The target is the PRC barrel domain of ribosome maturation factor RimM from Solibacter usitatus.

Target sequence: EGEYFESDLIGCEVVDRQSGQSLGKVSAWDDGGGSGLLVVGDLLIPFARAICVEINPAAKRITVELPEGL

Starting nanobody, numbered sequentially along the chain: QLQLVESGGGLVQAGGSMRLSCAASGFSNILAMGWHRQAPGKQRELVAKIVLGSTYYDDSVKGRFTISRDNTKNTVYLQMNSLKVEDTAVYYCAAIAFDYDELVLYWGQGTQVTVSS

The predicted pose of the binder on its target:
């Protein structure tokens, strides 16, 4: 999807931008949903630009943020 | 049919405890769930939320309220301890779900919590 292989994403630390806390590491890719899902512990995080606001496989980090409204 | 249904509200004495539940049905991928409340004559305000596994609490309820989520039942809970009269409000469940490339915010119908002195 985007321009990344699954192997580039596995092992990346996922950080919630709002809290600054790590949600864990990507352990797997799930083909469910349109753009695919990052498996991070019990979470299925959509691999979409609206949610993954920074994707840095070289640094093994993905930063996520839900849009405002909750 | 996508629904959020709150339960557990009612009348409780100040200092008491109450647990609210919110069952989500029809959702495939819930990314955030939370509780808001609206007291008579006031604006709706955030109480607590779980966003991508991280919890947040309004300062007025920290240490007294605990939010938790049971993903196997698609249910979020709000355990409310040391209740005060000012906690009296209608409590609304909210959820953000992601279905393909669209984020949608859903609200429940609300459940009344009344704290008497």
């Amino acid at each position: 999807e985007g321009e990344y292989f699954e192997s580039d994403l596995i092992g990346c630390e996922v950080v919630d931008r709002q809290s600054g806390q790590s949600l864990g590491k990507v352990s797997a890719w799930d083909d469910g949903g349109g753009s695919g899902l990052l498996v991070v512990g019990d979470l299925l995080i959509p691999f979409a630009r609206a949610i993954c606001v920074e994707i840095n496989p070289a640094a093994k980090r993905i930063t996520v943020e839900l849009p405002e409204g909750l | 049919q996508l629904q959020l249904v709150e339960s557990g509200g009612g009348l409780v004495q100040a200092g008491g405890s109450m647990r609210l539940s919110c069952a989500a049905s029809g959702f495939s991928n819930i990314l955030a769930m939370g509780w808001h409340r609206q007291a008579p004559g006031k604006q709706r305000e955030l109480v607590a939320k779980i966003v991508l596994g991280s919890t947040y609490y309004d300062d007025s309820v920290k240490g007294r309220f605990t939010i938790s989520r049971d993903n196997t039942k698609n249910t979020v809970y709000l355990q409310m301890n040391s209740l005060k009269v000012e906690d009296t409000a209608v409590y609304y469940c909210a959820a953000i779900a992601f279905d393909y490339d669209e984020l949608v915010l859903y609200w429940g119908q609300g459940t009344q919590v009344t704290v008497s002195s």

All structures and outcomes here are computed rather than measured, and real binding may differ.

The starting nanobody cannot be placed reliably on the target, so its G53, in CDR2, has no defined partners. Were the binder to carry G53->R, how would it fare? Far better, by prediction, and this becomes the running best. The arginine forms a salt bridge with target D42, hydrogen bonds to the backbone of target L23 and V40, and lies against L23 and L43. Its long stem and charged tip probably supply an anchor that glycine cannot.

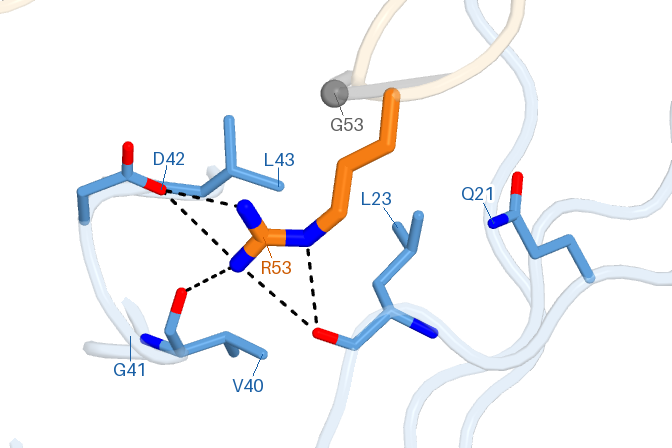
G53->R near target L23, V40, D42 and L43, with the old residue gray, the new one orange and the target's residues blue. Throughout, dashed lines are the polar contacts of just the one model drawn; the text goes by what most predictions agree on, which may be fewer bonds.

Binder Y56 in CDR2 rests on target Q18, and binder L103 in CDR3 on target I51 and P67. Does Y56->L + L103->I leave binding better or worse? Worse, the prediction says, and the pair is dropped. I103 keeps both partners, but L56 finds no lasting contact, and binder F98 loses target G33 and I51. Either mutation could be responsible.

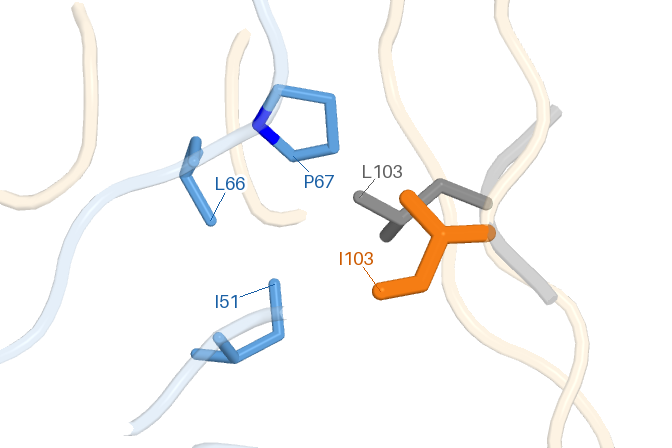
L103->I beside target I51, L66 and P67.

In CDR2, binder L52 touches target D16, L23 and L66. Is L52->W harmful or helpful? Neither, apparently, so leucine stays. Tryptophan additionally reaches target I45, I51 and V64, but contacts disappear elsewhere, including the hydrogen bond from binder S54 to target S19. The gains and losses may cancel.

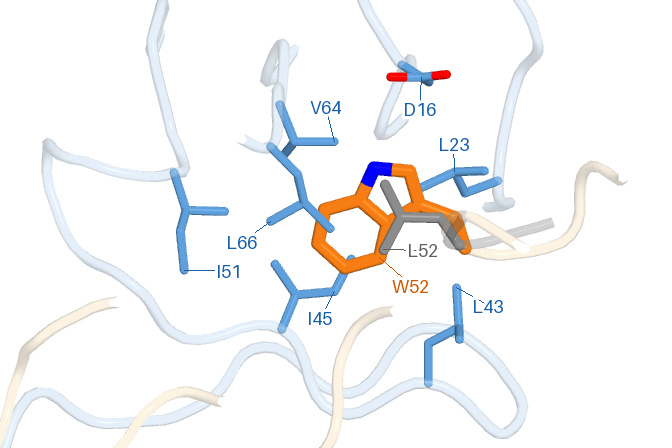
L52->W among target D16, L23, I45, I51, V64 and L66.

Binder S54 in CDR2 hydrogen bonds to target S19 and Q21, while binder F98 in CDR3 meets target G33, P46 and I51. Would S54->I + F98->W tighten or loosen the grip? Neither, as modelled, and the running best stands. I54 lies against target D16, S19, Q21 and L23, and W98 against target P46, A48 and I51. Giving up serine's hydrogen bonds might offset any improvement in packing.

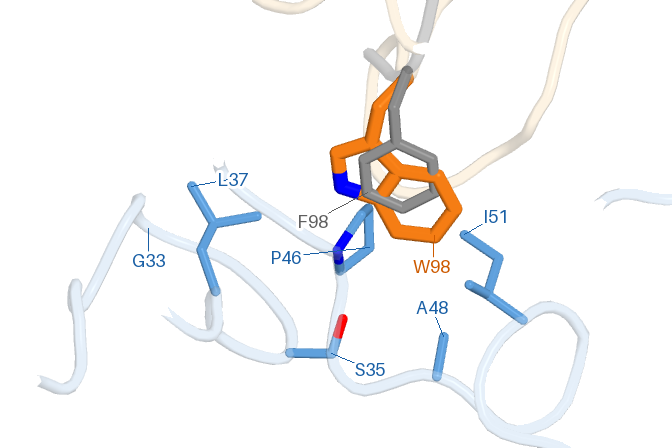
F98->W near target G33, P46, A48 and I51.

Binder L52 still sits on target D16, L23 and L66, and binder F98 on target G33, P46 and I51. How would a binder carrying L52->W + F98->W fare against the running best? It is predicted to do better, and both mutations are carried forward. W52 adds target L43, I45, I51 and V64 to leucine's partners, W98 covers target P46, A48 and I51, and binder D101 gains target G34 and a hydrogen bond to S35. Since L52->W alone made little difference, the larger ring at 98 seems useful on this nonpolar patch, at least alongside W52.

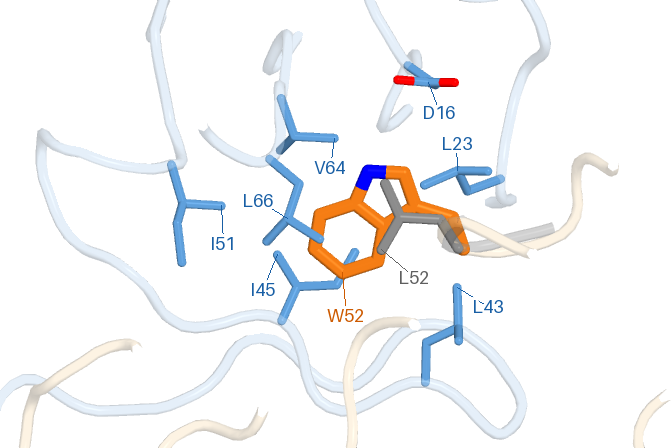
L52->W with target D16, L23, L43, I45, I51, V64 and L66.

At the base of CDR3, binder A94 just grazes target L70. Is binding better or worse with A94->W? Neither; predicted binding is about equal, and alanine remains. Despite small shifts elsewhere, the tryptophan itself makes no persistent contact, so its bulk appears to go unused.

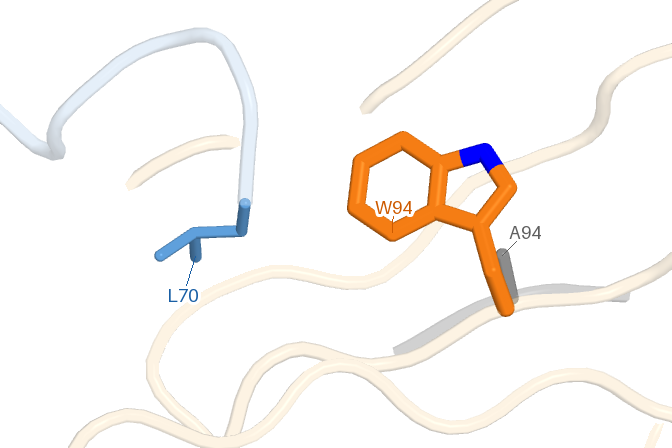
A94->W and target L70.

Binder V51 in CDR2 touches target L66, and binder W98 covers target P46, A48 and I51. Does V51->M + W98->I harm or help? It does great harm in the prediction and is discarded. M51 still meets target L66, whereas I98 keeps target P46 and I51 but misses A48, and binder R53 stops resting on target L23. Losing the broad ring is a plausible cause, though methionine may share the blame.

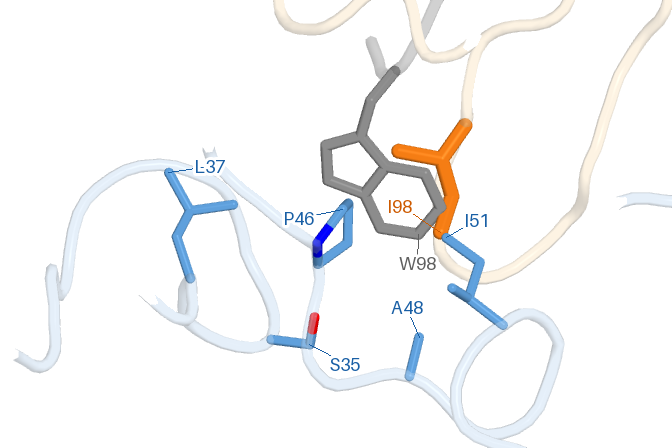
W98->I near target P46, A48 and I51.

In CDR1, binder A32 only brushes target L66 and L70. Would A32->S tighten or loosen the hold? Neither is expected, and the mutation is left behind. Serine still only skims target L66, which suggests that a small change at this marginal contact matters little.

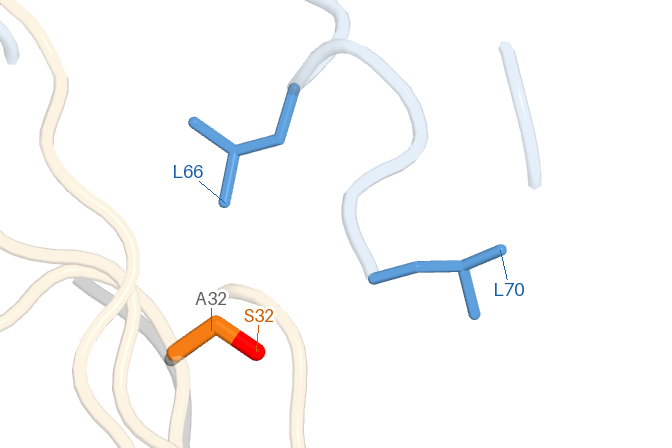
A32->S beside target L66 and P67.

Binder L103 now lies against target I51, L66 and P67. Were the binder to carry L103->P, how would it compare? Likely on par with the running best, which is retained. Proline keeps only target P67, and binder D101 loses target G34 and S35, while binder W98 gains a hydrogen bond to the backbone of target G33. That bond may compensate, or the lost contacts may be worth little.

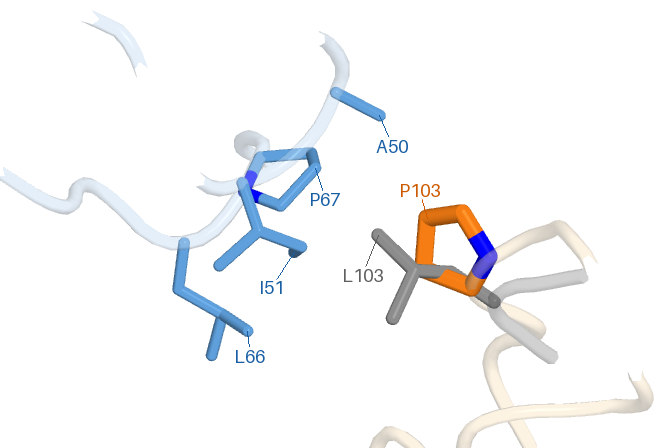
L103->P near target A50, I51, L66 and P67.

Take the same leucine, on target I51, L66 and P67. Does L103->M make for better or worse binding? The computed result is about equal, so nothing is adopted. Methionine holds target L66 and P67 but not I51. Together with the proline result, this suggests that position 103 accepts different nonpolar shapes.

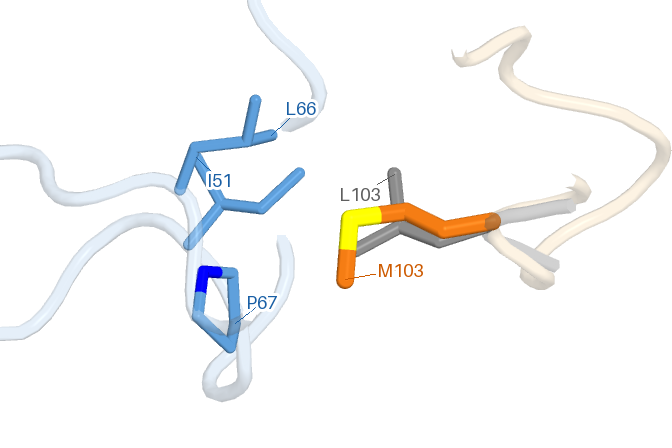
L103->M alongside target I51, L66 and P67.

Binder W52 spans target D16, L23, L43, I45, I51, V64 and L66, and binder I96 in CDR3 touches target L66, G69 and L70. Is W52->L + I96->L harmful or helpful? Helpful, according to the prediction, and the pair enters the running best. L52 retains target D16, L23, L43 and L66, and L96 only L66. Binder W98 gains the hydrogen bond to the target G33 backbone, while binder D101 lets go of target G34 and S35. The thinner contacts do not readily explain the gain, and neither mutation can be credited alone.

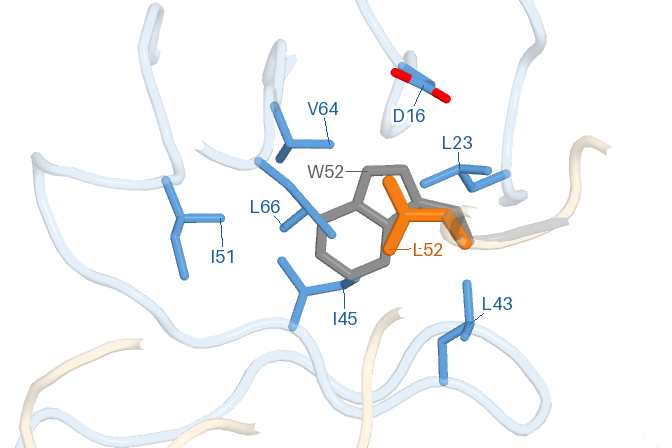
W52->L among target D16, L23, L43, I45, I51, V64 and L66.

In CDR3, binder Y100 leans on target G34. Would Y100->T strengthen or weaken the grip? Neither, by prediction, and tyrosine stays. Threonine makes only glancing contact with target G33, G34 and S35, so the ring probably contributes little on this glycine-rich loop.

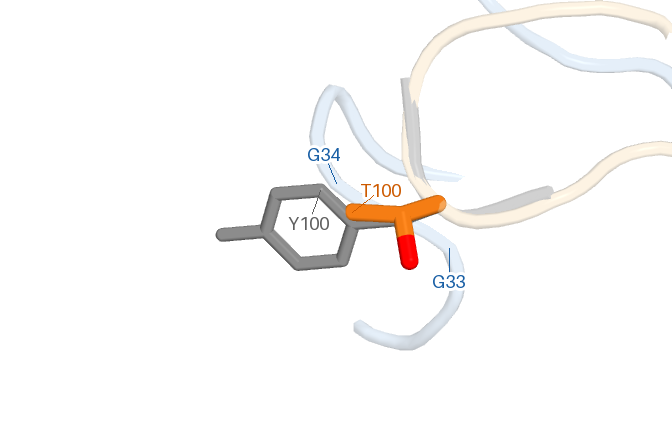
Y100->T next to target G33 and G34.

Binder L31 in CDR1 sits against target P46 and L66, and binder L52 against target D16, L23, L43 and L66. How would the design fare with L31->W + L52->K? Far worse than the running best, as modelled, so both leucines remain. The binder shifts on the target, with W31 on target L43 and L66, and K52 forming salt bridges to target D16 and E68. Those bridges come at the expense of nonpolar packing, and the large ring may crowd its site, but this round cannot separate the two effects.

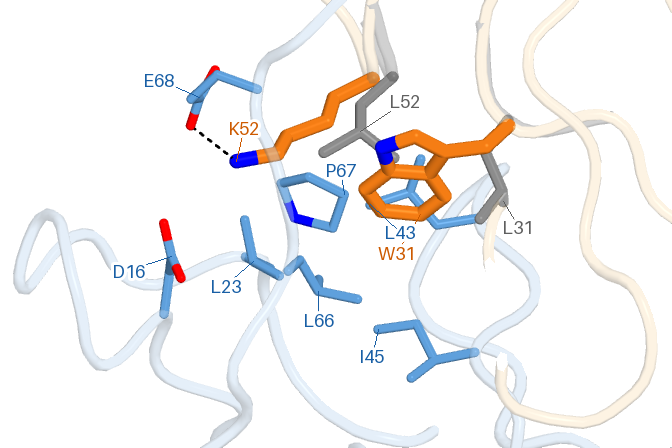
L31->W + L52->K near target D16, L43, L66 and E68, with the old binder laid onto the new pose.

Binder W98 contacts target G33, P46, A48 and I51 and hydrogen bonds to the G33 backbone. Does W98->R leave binding better or worse? Predicted binding is far worse, and the mutation is rejected. The binder no longer has a reliable placement, so there are no new contacts to read. Arginine can donate hydrogen bonds too, but its charge probably suits this nonpolar patch poorly, and it lacks the aromatic face of phenylalanine or tryptophan.

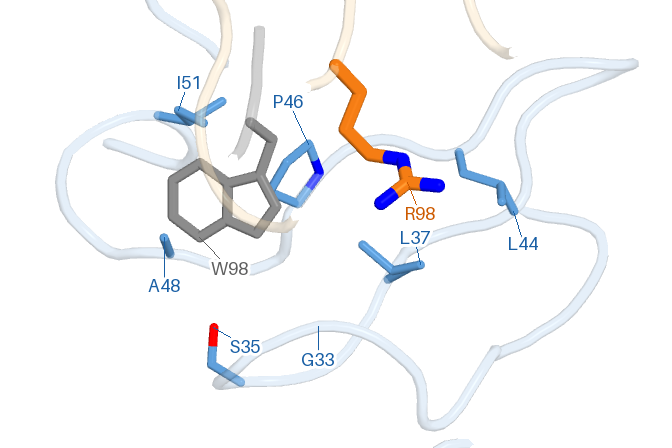
W98->R with target G33, P46, A48 and I51.

Binder L31 touches target P46 and L66, while binder L105 in CDR3 meets target G69. Is L31->R + L105->I a help or a harm? A severe harm, apparently, and it is not kept. The model cannot settle on a bound arrangement. Placing a charge between proline and leucine is a likely cause, although the change at 105 cannot be excluded.

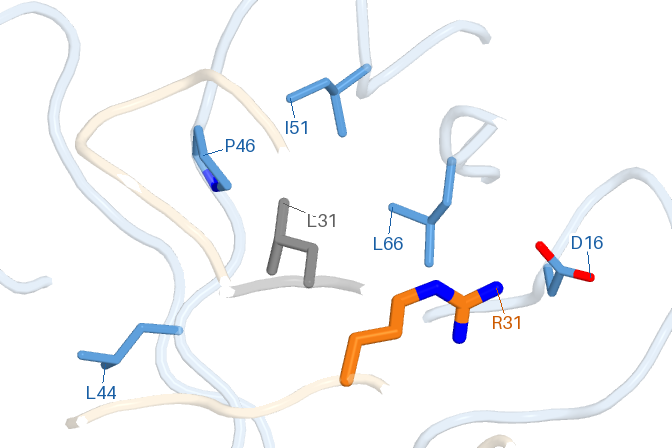
L31->R near target L44, P46, I51 and L66.

With binder L31 still against target P46 and L66, would L31->F tighten or loosen the grip? It is predicted to loosen it greatly, so leucine is retained. Again no trustworthy placement emerges. Phenylalanine is nonpolar like leucine, so the trouble is probably size or shape. This also fits the poor results of the pairs containing W31 and R31.

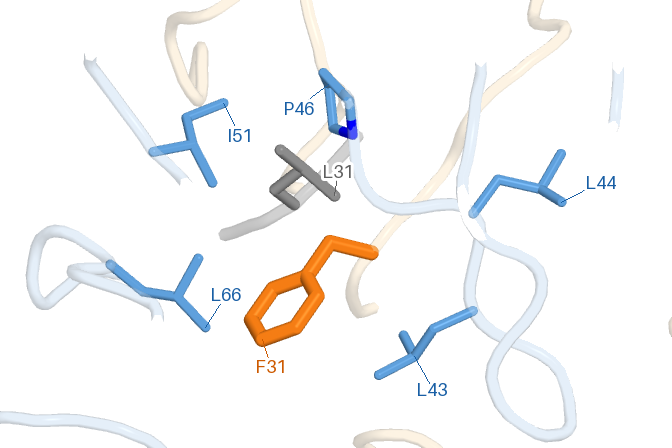
L31->F beside target L43, L44, P46 and L66.

Binder R53 pairs with target D42, hydrogen bonds to the backbone of target L23 and V40, and rests on L23 and L43. Were the binder to carry R53->G, how would it fare? Likely worse than the running best, which keeps its arginine. Glycine has no stable contact, and binder W98 loses its hydrogen bond to target G33. The drop is smaller than the gain in the first round, perhaps because the mutations adopted since then help hold the binder in place.

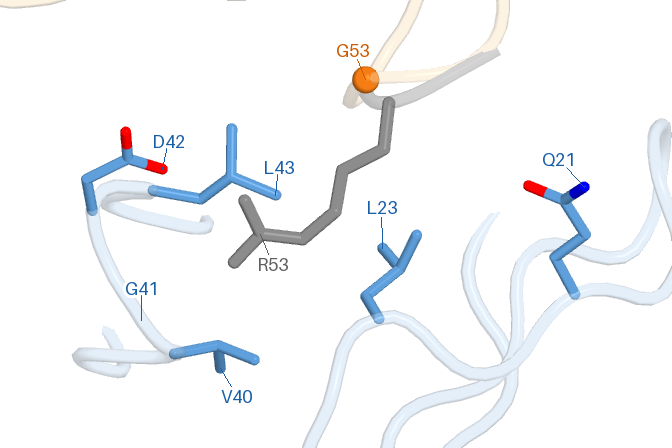
R53->G near target L23, V40, D42 and L43.

The best design overall carries G53->R + I96->L + F98->W. It is predicted to fare far better than the start, and its interface is modelled with confidence.

Final sequence: QLQLVESGGGLVQAGGSMRLSCAASGFSNILAMGWHRQAPGKQRELVAKIVLRSTYYDDSVKGRFTISRDNTKNTVYLQMNSLKVEDTAVYYCAALAWDYDELVLYWGQGTQVTVSS

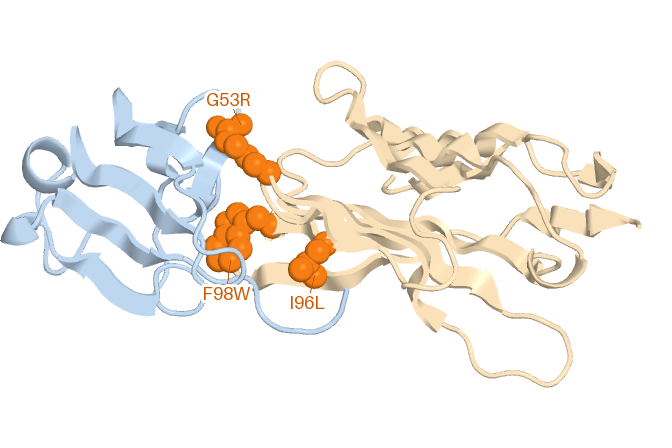
The whole final complex, with the target pale blue, the binder pale orange and the side chains that differ from the start as orange spheres.

For this target, the predictions favor a polar anchor next to well-fitted nonpolar packing. The anchor is arginine at binder position 53, reaching target D42 and nearby backbone, and its value shows both on adding it and on removing it. At binder 98 they favor a broad aromatic side chain, with tryptophan covering target P46, A48 and I51 and bonding to the G33 backbone. Binder leucines at 31, 52 and 96 gather around target L66. Of these, 31 appears sensitive to shape, 52 also tolerates tryptophan, and the leucine at 96 is supported only as part of a pair.

The predictions argue against glycine at binder 53, arginine at 98 and an aromatic ring at 31. With less certainty, because these came in pairs, they also discourage positive charge at 31 or 52, isoleucine at 98 and leucine in place of Y56. The substitutions tried singly at binder 32, 94, 100 and 103 change little. Across this surface, a side chain's fit appears to matter more than how many target residues it touches.